Interviewer: What surface does this nanobody cover on its target, an L,D-TPase catalytic domain-containing protein from Lactiplantibacillus?

The target sequence is: MKNYRNTAWTATQKTYITKNGKRCLYYWVHNGANGASGWIWHGFLKPIKNSQAAMVSQLNVARNARQIVTVVQSGKSTATLRLWEKNRGLSWRNTLTASSRIGGSGIGYSREGSSRTPIGTYHLSFAFGKAAHVRTNGIGYRQIQKNSYWIEDLKDRQYNTWQNRKWANNKNEHLIDYTKAAPRNQYQLAVVMDNHGQNNGSGFFIHVRNQWATQGCVSISLGSMQKLVSKLSTRAYVTNVQYATQLCKLLSY

The starting nanobody is: EVQLVESGGGLVQTGGSLRLSCTASGSNFNLKWMGWYRQVPGTQYELVAGILDGVITYYEDSVKGRFTISRDNAKNTLYLQMNSLKPEDTGMYYCAGSRRSSHPHSWGQGTQVTVSS

This is the structural model for those sequences.
């Protein structure tokens, strides 16, 4: 690391290595400017920012975003969700904190069937739900109809999209089935995490929770979903990370 | 409506084995994804193992190499073979199924697994 003193890094993985009977924390780090990557002991790194509000300001999307949702894993299938809203002075305020259930396999690199919440940053493209009307801050909203589907058939040209179809069979997710009482309450209210152009699975939403880990979505209480959606504009993003330091770059020394 | 019934739980010594079974019945039987969850009392329900399309499997890291999930479509039964059991495997085990890969649609009532030191 001597050749990389005072270098800014993005941490994307962590591991513990036992040395002399002690568990030592290491990060896999990457520098986008020079392309260097490697495992570094955490003691040689410090966050460039020291608060989550400041870390959020370092995300690539922060320049254009009005809202950023952070989802930071807290257990095997649990996370803390926070809503950050940009103030006039370009600072970020935490306006919602909620306990979340996430994919049963946690946050990480996802593919169809992985039960993993997709790591990374995604545009929140539109909200949808059972109610005819919901309060928003400009994000689009779609009411679920009897013929509303999320297309999950890999052979369908409309894979991973919302479609209203007069004829549809059981290969696709029939959205109205999840507008019921728990445990089929997930789509009382939801927001799409837009992962189009990526080969990491289908049907990733932030939605209403039940007591179970999801198969990749992020879930919070109905009340938290209503508050969240009420604040979302067309320039809203979610970032899913395994630990808080993934929200910002780390400075080696 | 699909009904799921677990069986095969019990008390076992550390290092022992158990095989859990989950039989599916009901009017709509085509469960694309099935899985096993467990709950240690006072904790959240956690995914232990899952199987998609009868072939694509996933395991929690702590059970990899010790547990094997499988499905017998002719008997409409999901299995979890649990070998080299440890006290931390103790919990209530639940079968879950989904017609789609997005969300579990049906859950069983659970079967208790207790691993003594």
């Amino acid at each position: 690391m001597k050749n990389y003193r005072n270098t800014a890094w993005t941490a994307t993985q962590k591991t513990y290595i036992t040395k002399n009977g002690k568990r030592c924390l290491y990060y896999w780090v990457h520098n986008g400017a020079n392309g260097a990557s490697g495992w570094i002991w955490h003691g040689f790194l410090k966050p460039i920012k020291n608060s989550q509000a400041a870390m959020v300001s370092q995300l690539n999307v922060a320049r254009n975003a009005r809202q950023i949702v952070t989802v930071v894993q807290s257990g095997k299938s649990t996370a803390t969700l926070r809503l950050w809203e940009k103030n006039r002075g370009l600072s970020w305020r935490n306006t919602l904190t909620a306990s979340s259930r996430i994919g049963g396999s946690g946050i990480g690199y996802s593919r169809e069937g992985s039960s993993r919440t997709p790591i990374g940053t995604y545009h929140l493209s539109f909200a949808f739900g059972k109610a005819a009307h919901v309060r928003t801050n400009g994000i689009g909203y779609r009411q679920i109809q009897k013929n509303s589907y999320w297309i999950e058939d890999l052979k369908d040209r409309q894979y991973n999209t919302w479609q209203n179809r007069k004829w549809a069979n059981n290969k696709n997710e029939h959205l109205i089935d999840y507008t019921k009482a728990a445990p089929r309450n997930q789509y009382q209210l939801a927001v799409v995490m837009d992962n189009h152009g990526q080969n990491n699975g289908s049907g990733f939403f932030i939605h209403v929770r039940n007591q179970w880990a999801t198969q990749g979505c992020v879930s919070i209480s109905l009340g938290s979903m209503q508050k969240l959606v009420s604040k979302l504009s067309t320039r809203a993003y979610v970032t899913n990370v395994q630990y808080a330091t993934q929200l910002c770059k780390l400075l080696s020394y | 409506e699909v009904q799921l019934v677990e069986s095969g739980g019990g008390l076992v010594q550390t290092g022992g084995s158990l095989r859990l079974s989950c039989t599916a019945s009901g009017s709509n039987f085509n469960l694309k994804w099935m899985g096993w969850y467990r709950q240690v009392p006072g904790t959240q329900y956690e995914l232990v193992a899952g199987i998609l399309d009868g072939v694509i499997t996933y395991y929690e890291d702590s059970v990899k190499g010790r547990f094997t999930i499988s499905r017998d479509n002719a008997k409409n039964t999901l299995y979890l073979q649990m070998n080299s059991l440890k006290p931390e495997d103790t919990g209530m085990y639940y079968c879950a199924g989904s017609r789609r890969s997005s969300h579990p649609h049906s859950w069983g009532q659970g079967t208790q697994v207790t691993v003594s030191s």

Designer: Mostly loops, with some strand and helix, mixing charged and aromatic side chains. Every structure and binding change here is a computational prediction rather than an observation. Numbering runs sequentially along each chain, without an antibody scheme.

Interviewer: What do the nanobody changes p.Phe29Ser, p.Lys32Arg and p.Tyr58Ser do?

Designer: In CDR1, Phe29 and Lys32 have no lasting target contact; CDR2's Tyr58 grazes target Gly113 and Ser114. Predicted binding is much stronger, so this variant becomes the baseline for further changes. Arg32 forms a salt bridge with target Glu152 and hydrogen bonds to the Glu152 and Lys171 backbones, while Ser58 settles against target Ser114. Arginine's reach and serine's smaller size may both help.

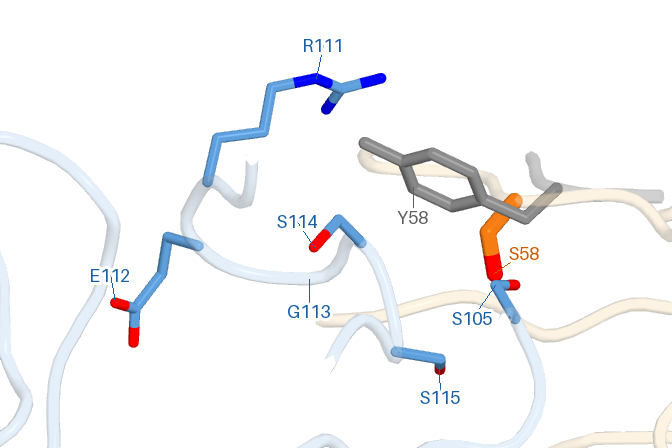
Binder p.Tyr58Ser, old side chain gray and new orange, with target Gly113, Ser114 and Ser115 in blue. Throughout, dashed lines are the polar contacts of just the one model drawn; the description keeps to bonds found in a majority of the models.

Interviewer: And p.Arg32Leu with p.Thr57Ile?

Designer: Arg32 holds those bonds, and CDR2's Thr57 brushes target Arg111. Predicted affinity decreases, and the baseline stays. Leu32 still meets target Lys171 but cannot supply arginine's polar bonds, a plausible cost, though Ile57 may contribute.

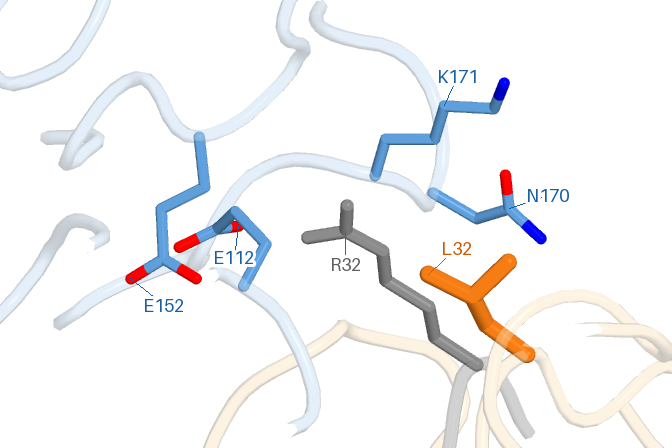
Binder p.Arg32Leu beside target Glu152 and Lys171.

Interviewer: What about p.Arg100Tyr and p.Ser102Lys in CDR3?

Designer: Both old residues skim target Glu173 and Gln215. The variant comes out ahead in the prediction and becomes the baseline. Tyr100 lies along the target's Asn170 to His174 loop and Tyr178, and hydrogen-bonds to Asp177. Lys102 pairs with target Glu152 and bonds to Tyr178 and the Ser202 backbone. A broad ring and a positive charge probably suit this acidic patch.

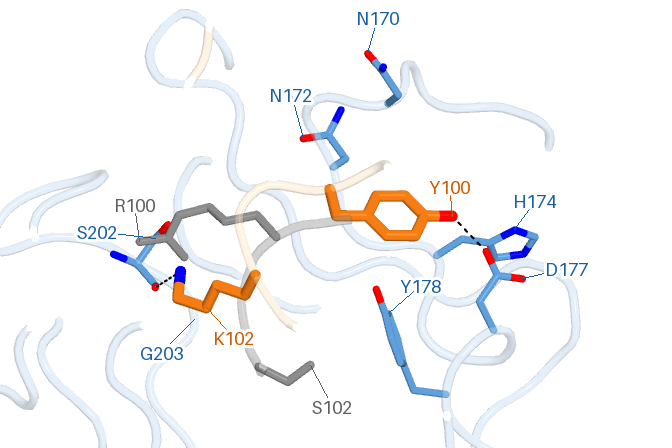
Binder p.Arg100Tyr and p.Ser102Lys with target Asp177, Tyr178 and Ser202.

Interviewer: How do p.Trp33Thr, p.Tyr100Gly and p.His105Leu fare?

Designer: CDR1's Trp33 rests on target Gln215, Tyr100 covers its loop, and CDR3's His105 hydrogen-bonds to target Arg184. Predicted binding is about unchanged, so the baseline holds. Thr33 and Gly100 make little or no contact, while Leu105 leans on target Asp177 and Tyr178. Gains and losses may cancel.

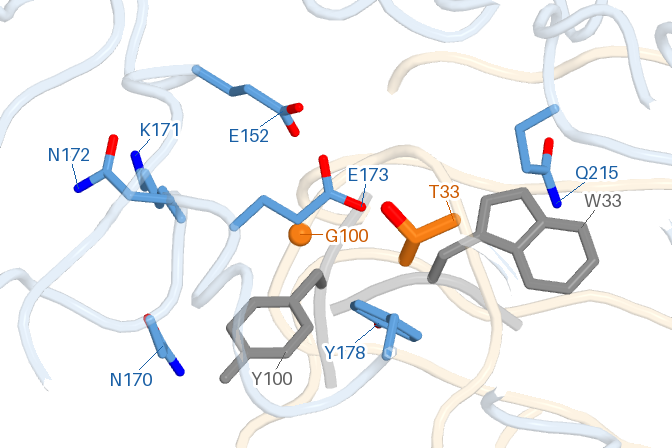
Binder p.Tyr100Gly and p.Trp33Thr with target Asn172, Tyr178 and Gln215.

Interviewer: What happens with p.Ser98Leu and p.Lys102Thr?

Designer: CDR3's Ser98 just reaches target Tyr178; Lys102 links target Glu152, Tyr178 and Ser202. Predicted affinity decreases sharply, and neither change is kept. Both new residues contact target Gln215, but lysine's links are gone. That loss, or crowding by leucine, could be responsible.

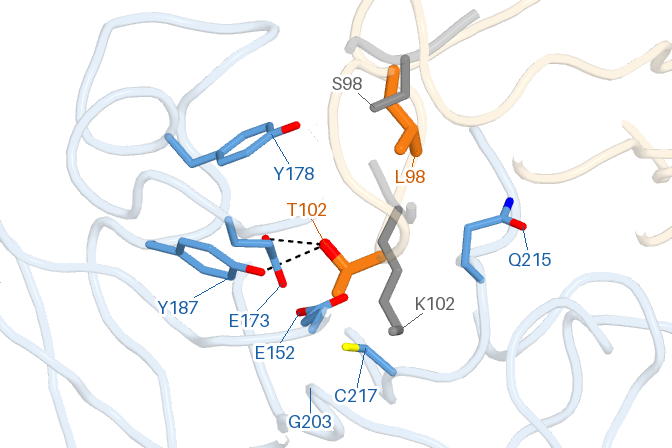
Binder p.Lys102Thr and p.Ser98Leu with target Glu152, Tyr178 and Gln215.

Interviewer: And p.Ser58Thr with p.Arg99Tyr?

Designer: Ser58 hydrogen-bonds to the target's Gly113 backbone and Ser115, while CDR3's Arg99 grazes target Asn170 and Asp177. Predicted binding is weaker, so the baseline stands. Thr58 bonds instead to target Ser105 and the Ser114 backbone, and Tyr99 makes little contact. The extra methyl may fit this loop less well, but its effect isn't isolated.

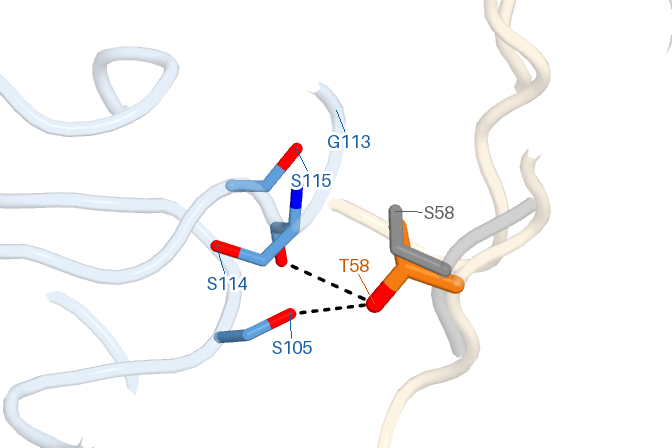
Binder p.Ser58Thr among target Ser105, Ser114 and Ser115.

Interviewer: What does p.Thr57Val do alone?

Designer: In this baseline, Thr57's backbone hydrogen-bonds to target Arg111. The variant comes out behind in the prediction and is dropped. Val57 touches target Gly113, but that bond disappears, and binder Ile56 and Ser58 lose contacts. Valine has nearly threonine's shape, so the hydroxyl probably helps position this stretch.

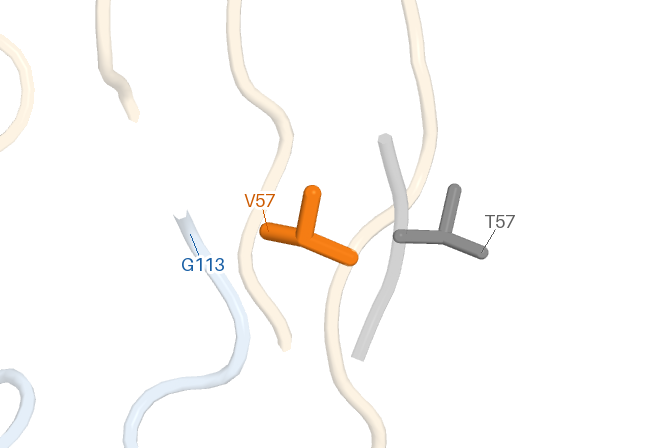
Binder p.Thr57Val next to target Gly113.

Interviewer: And p.His105Leu by itself?

Designer: His105 lies against target Arg184 and hydrogen-bonds to it. Predicted affinity increases, making this the baseline. Leu105 nestles against target Tyr178 and Arg184, bonding to the latter through its own backbone. Leucine likely suits the aromatic ring and arginine's hydrocarbon stem. This suggests it offset a cost from its earlier companions, Thr33 and Gly100.

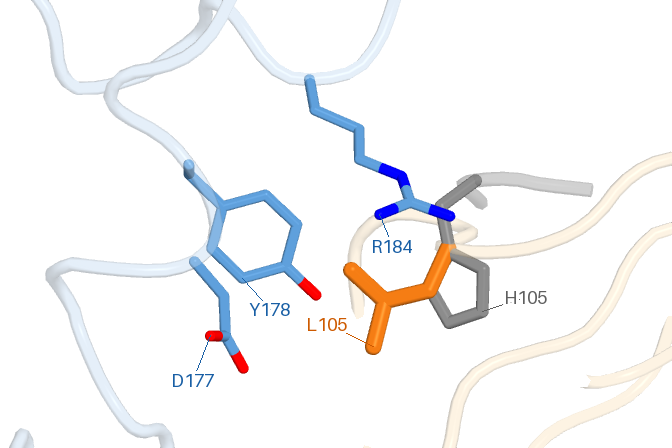
Binder p.His105Leu with target Asp177, Tyr178 and Arg184.

Interviewer: What of p.Arg99Leu, p.Ser101Gly and p.Leu105Ile?

Designer: Arg99 brushes target Asn170, Ser101 hydrogen-bonds to target Glu152 and Gln215, and Leu105 sits as just described. Predicted binding is weaker, and the baseline remains. Leu99 makes only glancing contact, Gly101 loses serine's bonds, and Ile105 keeps its neighbours without the backbone bond. The missing hydrogen bonds are a likely cause.

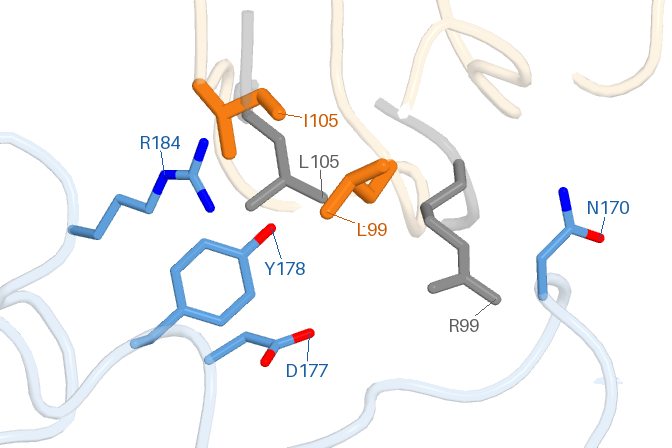
Binder p.Leu105Ile and p.Arg99Leu with target Asn170, Tyr178 and Arg184.

Interviewer: How about p.Arg32Gly, p.Tyr59Leu and p.Ser98Glu?

Designer: Arg32 bonds to the target's Lys171 backbone, the backbone of CDR2's Tyr59 to target Ser105, and Ser98 now to target Tyr178. The variant comes out far behind in the prediction and is discarded. The nanobody cannot be placed reliably on the target, so contacts offer no explanation.

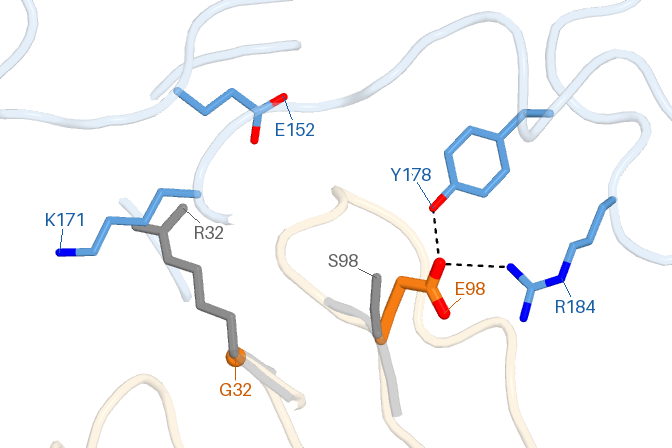
Binder p.Arg32Gly and p.Ser98Glu with target Lys171 and Tyr178.

Interviewer: What follows from p.Ile56Pro, p.Tyr100Arg and p.Leu105Phe?

Designer: CDR2's Ile56 rests on target Gly113, Tyr100 spans its loop and bonds to target Asp177, and Leu105 meets target Tyr178 and Arg184. Predicted affinity decreases greatly, so none is retained. Pro56 loses contact, Arg100 trades the target's helix for a salt bridge with Glu152, and Phe105 keeps leucine's partners. Proline may distort CDR2, and the new charge may not replace tyrosine's fit.

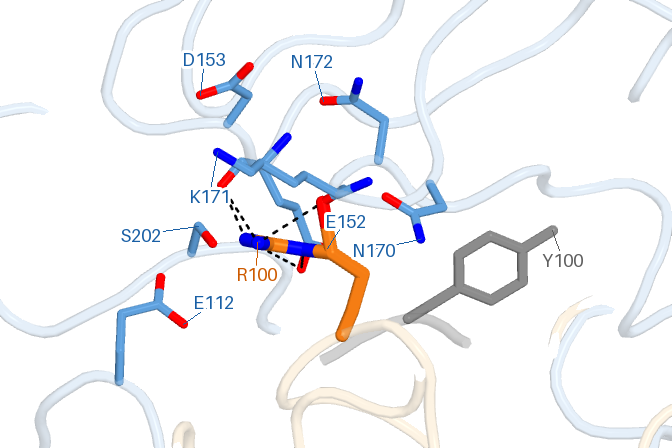
Binder p.Tyr100Arg near target Glu152, Lys171 and Asn172.

Interviewer: And p.Pro104Tyr with p.Leu105Phe?

Designer: Pro104 lightly touches target Tyr178 and Gln215, beside Leu105 on target Tyr178 and Arg184. Predicted binding is much weaker, leaving the baseline in place. Tyr104 meets target Pro183, Phe105 shifts to target Gln215, and framework Tyr37 loses target Trp212 and Ala213. The bulky rings, or the loss of proline's stiffness, probably rearrange CDR3.

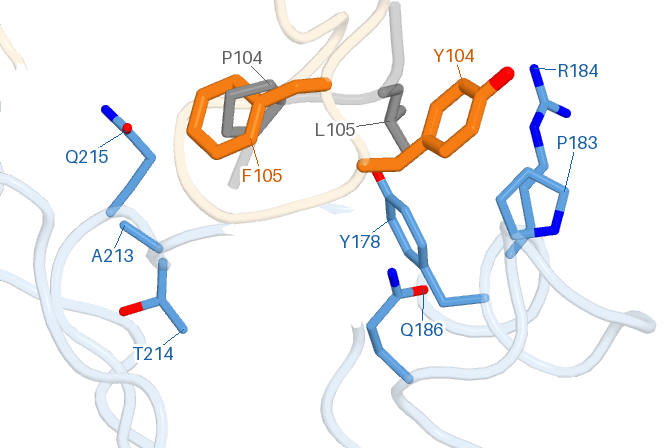
Binder p.Leu105Phe and p.Pro104Tyr, with the old binder overlaid on the new pose, near target Tyr178, Pro183 and Gln215.

Interviewer: Where do p.Trp33Arg and p.Arg99Tyr lead?

Designer: Trp33 lies on target Gln215, and Arg99 skims target Asn170. The pair comes out far behind in the prediction and is set aside. Arg33 hydrogen-bonds to target Gln215 and Tyr99 rests on target Asn170, but binder Ser98 and Lys102 lose their bonds to target Tyr178. Tryptophan's ring may help support CDR3.

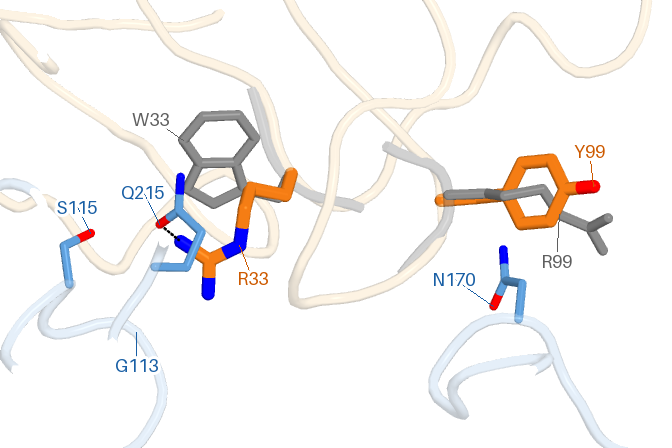
Binder p.Trp33Arg and p.Arg99Tyr with target Asn170 and Gln215.

Interviewer: What about p.Leu52Tyr?

Designer: Leu52, in CDR2, sits against target Glu112 and Gly113. Predicted affinity decreases steeply, so leucine stays. Tyr52 touches the same residues, but binder Ile56 and Ser58 lose their hold on target Gly113 to Ser115. The larger ring probably pushes its neighbours off that loop.

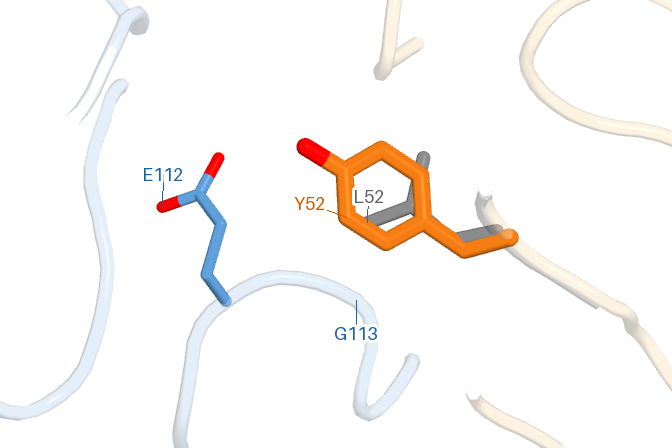
Binder p.Leu52Tyr against target Glu112 and Gly113.

Interviewer: And p.Asn30Pro, p.Arg99Tyr and p.Lys102Ser?

Designer: CDR1's Asn30 and CDR3's Arg99 graze target Asn170; Lys102 engages target Tyr178, Ser202 and Gln215. Predicted binding is far weaker, and the baseline is kept. Pro30 and Tyr99 offer little or no contact, and Ser102 bonds to target Glu173 instead. As with threonine, a short side chain may lack the necessary reach, though neither variant isolates that position.

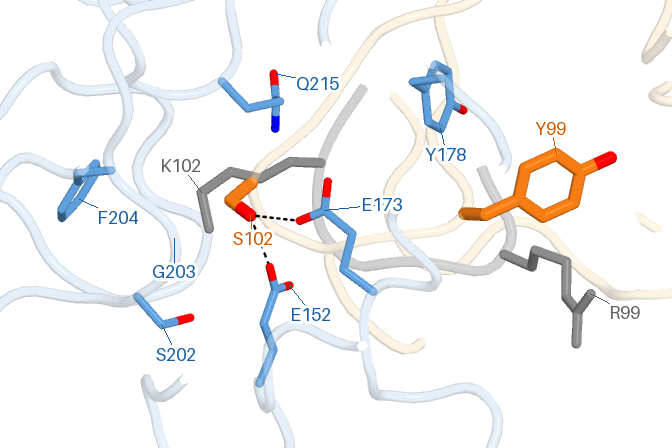
Binder p.Lys102Ser and p.Arg99Tyr with target Glu173, Tyr178 and Ser202.

Interviewer: Which design is best overall?

Designer: The one carrying p.Phe29Ser, p.Lys32Arg, p.Tyr58Ser, p.Arg100Tyr, p.Ser102Lys and p.His105Leu, whose predicted binding is much stronger than the starting nanobody's.

Its sequence is: EVQLVESGGGLVQTGGSLRLSCTASGSNSNLRWMGWYRQVPGTQYELVAGILDGVITSYEDSVKGRFTISRDNAKNTLYLQMNSLKPEDTGMYYCAGSRYSKHPLSWGQGTQVTVSS

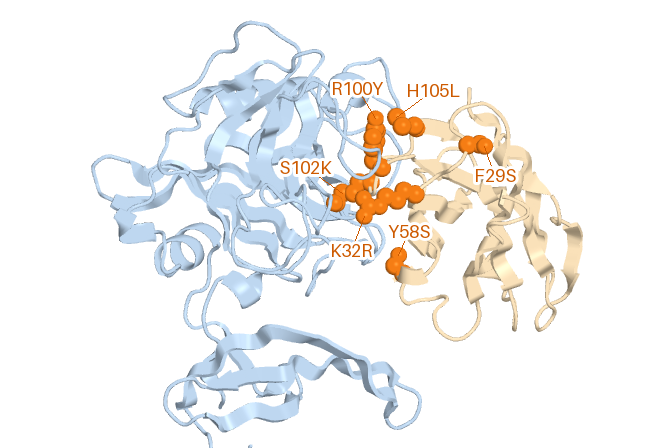
The final complex, target pale blue and binder pale orange, with side chains that differ from the start as orange spheres.

Interviewer: So what does this target want from a binder?

Designer: The predictions favor a CDR3 gathered around target Tyr178: a hydrogen-bonding aromatic at binder position 100, a long positive side chain at 102 and leucine at 105, the only gain shown by a lone change. Elsewhere on the binder they favor arginine at 32, tryptophan at 33, and Leu52, Thr57 and a small Ser58 beside the target's Gly113 loop.

Binder His103 reaches target Tyr187, His207 and Cys217, while framework Tyr37, Tyr45, Tyr94 and Trp107 surround target Trp212. These carry much of the modelled interface, though no variant tests them.

The predictions disfavor tyrosine at binder position 52 and valine at 57. Less certainly, because those changes come in groups, they argue against shortening residue 102, enlarging 98 or putting large rings at 104 and 105. A new contact seems worth little when its neighbours lose theirs.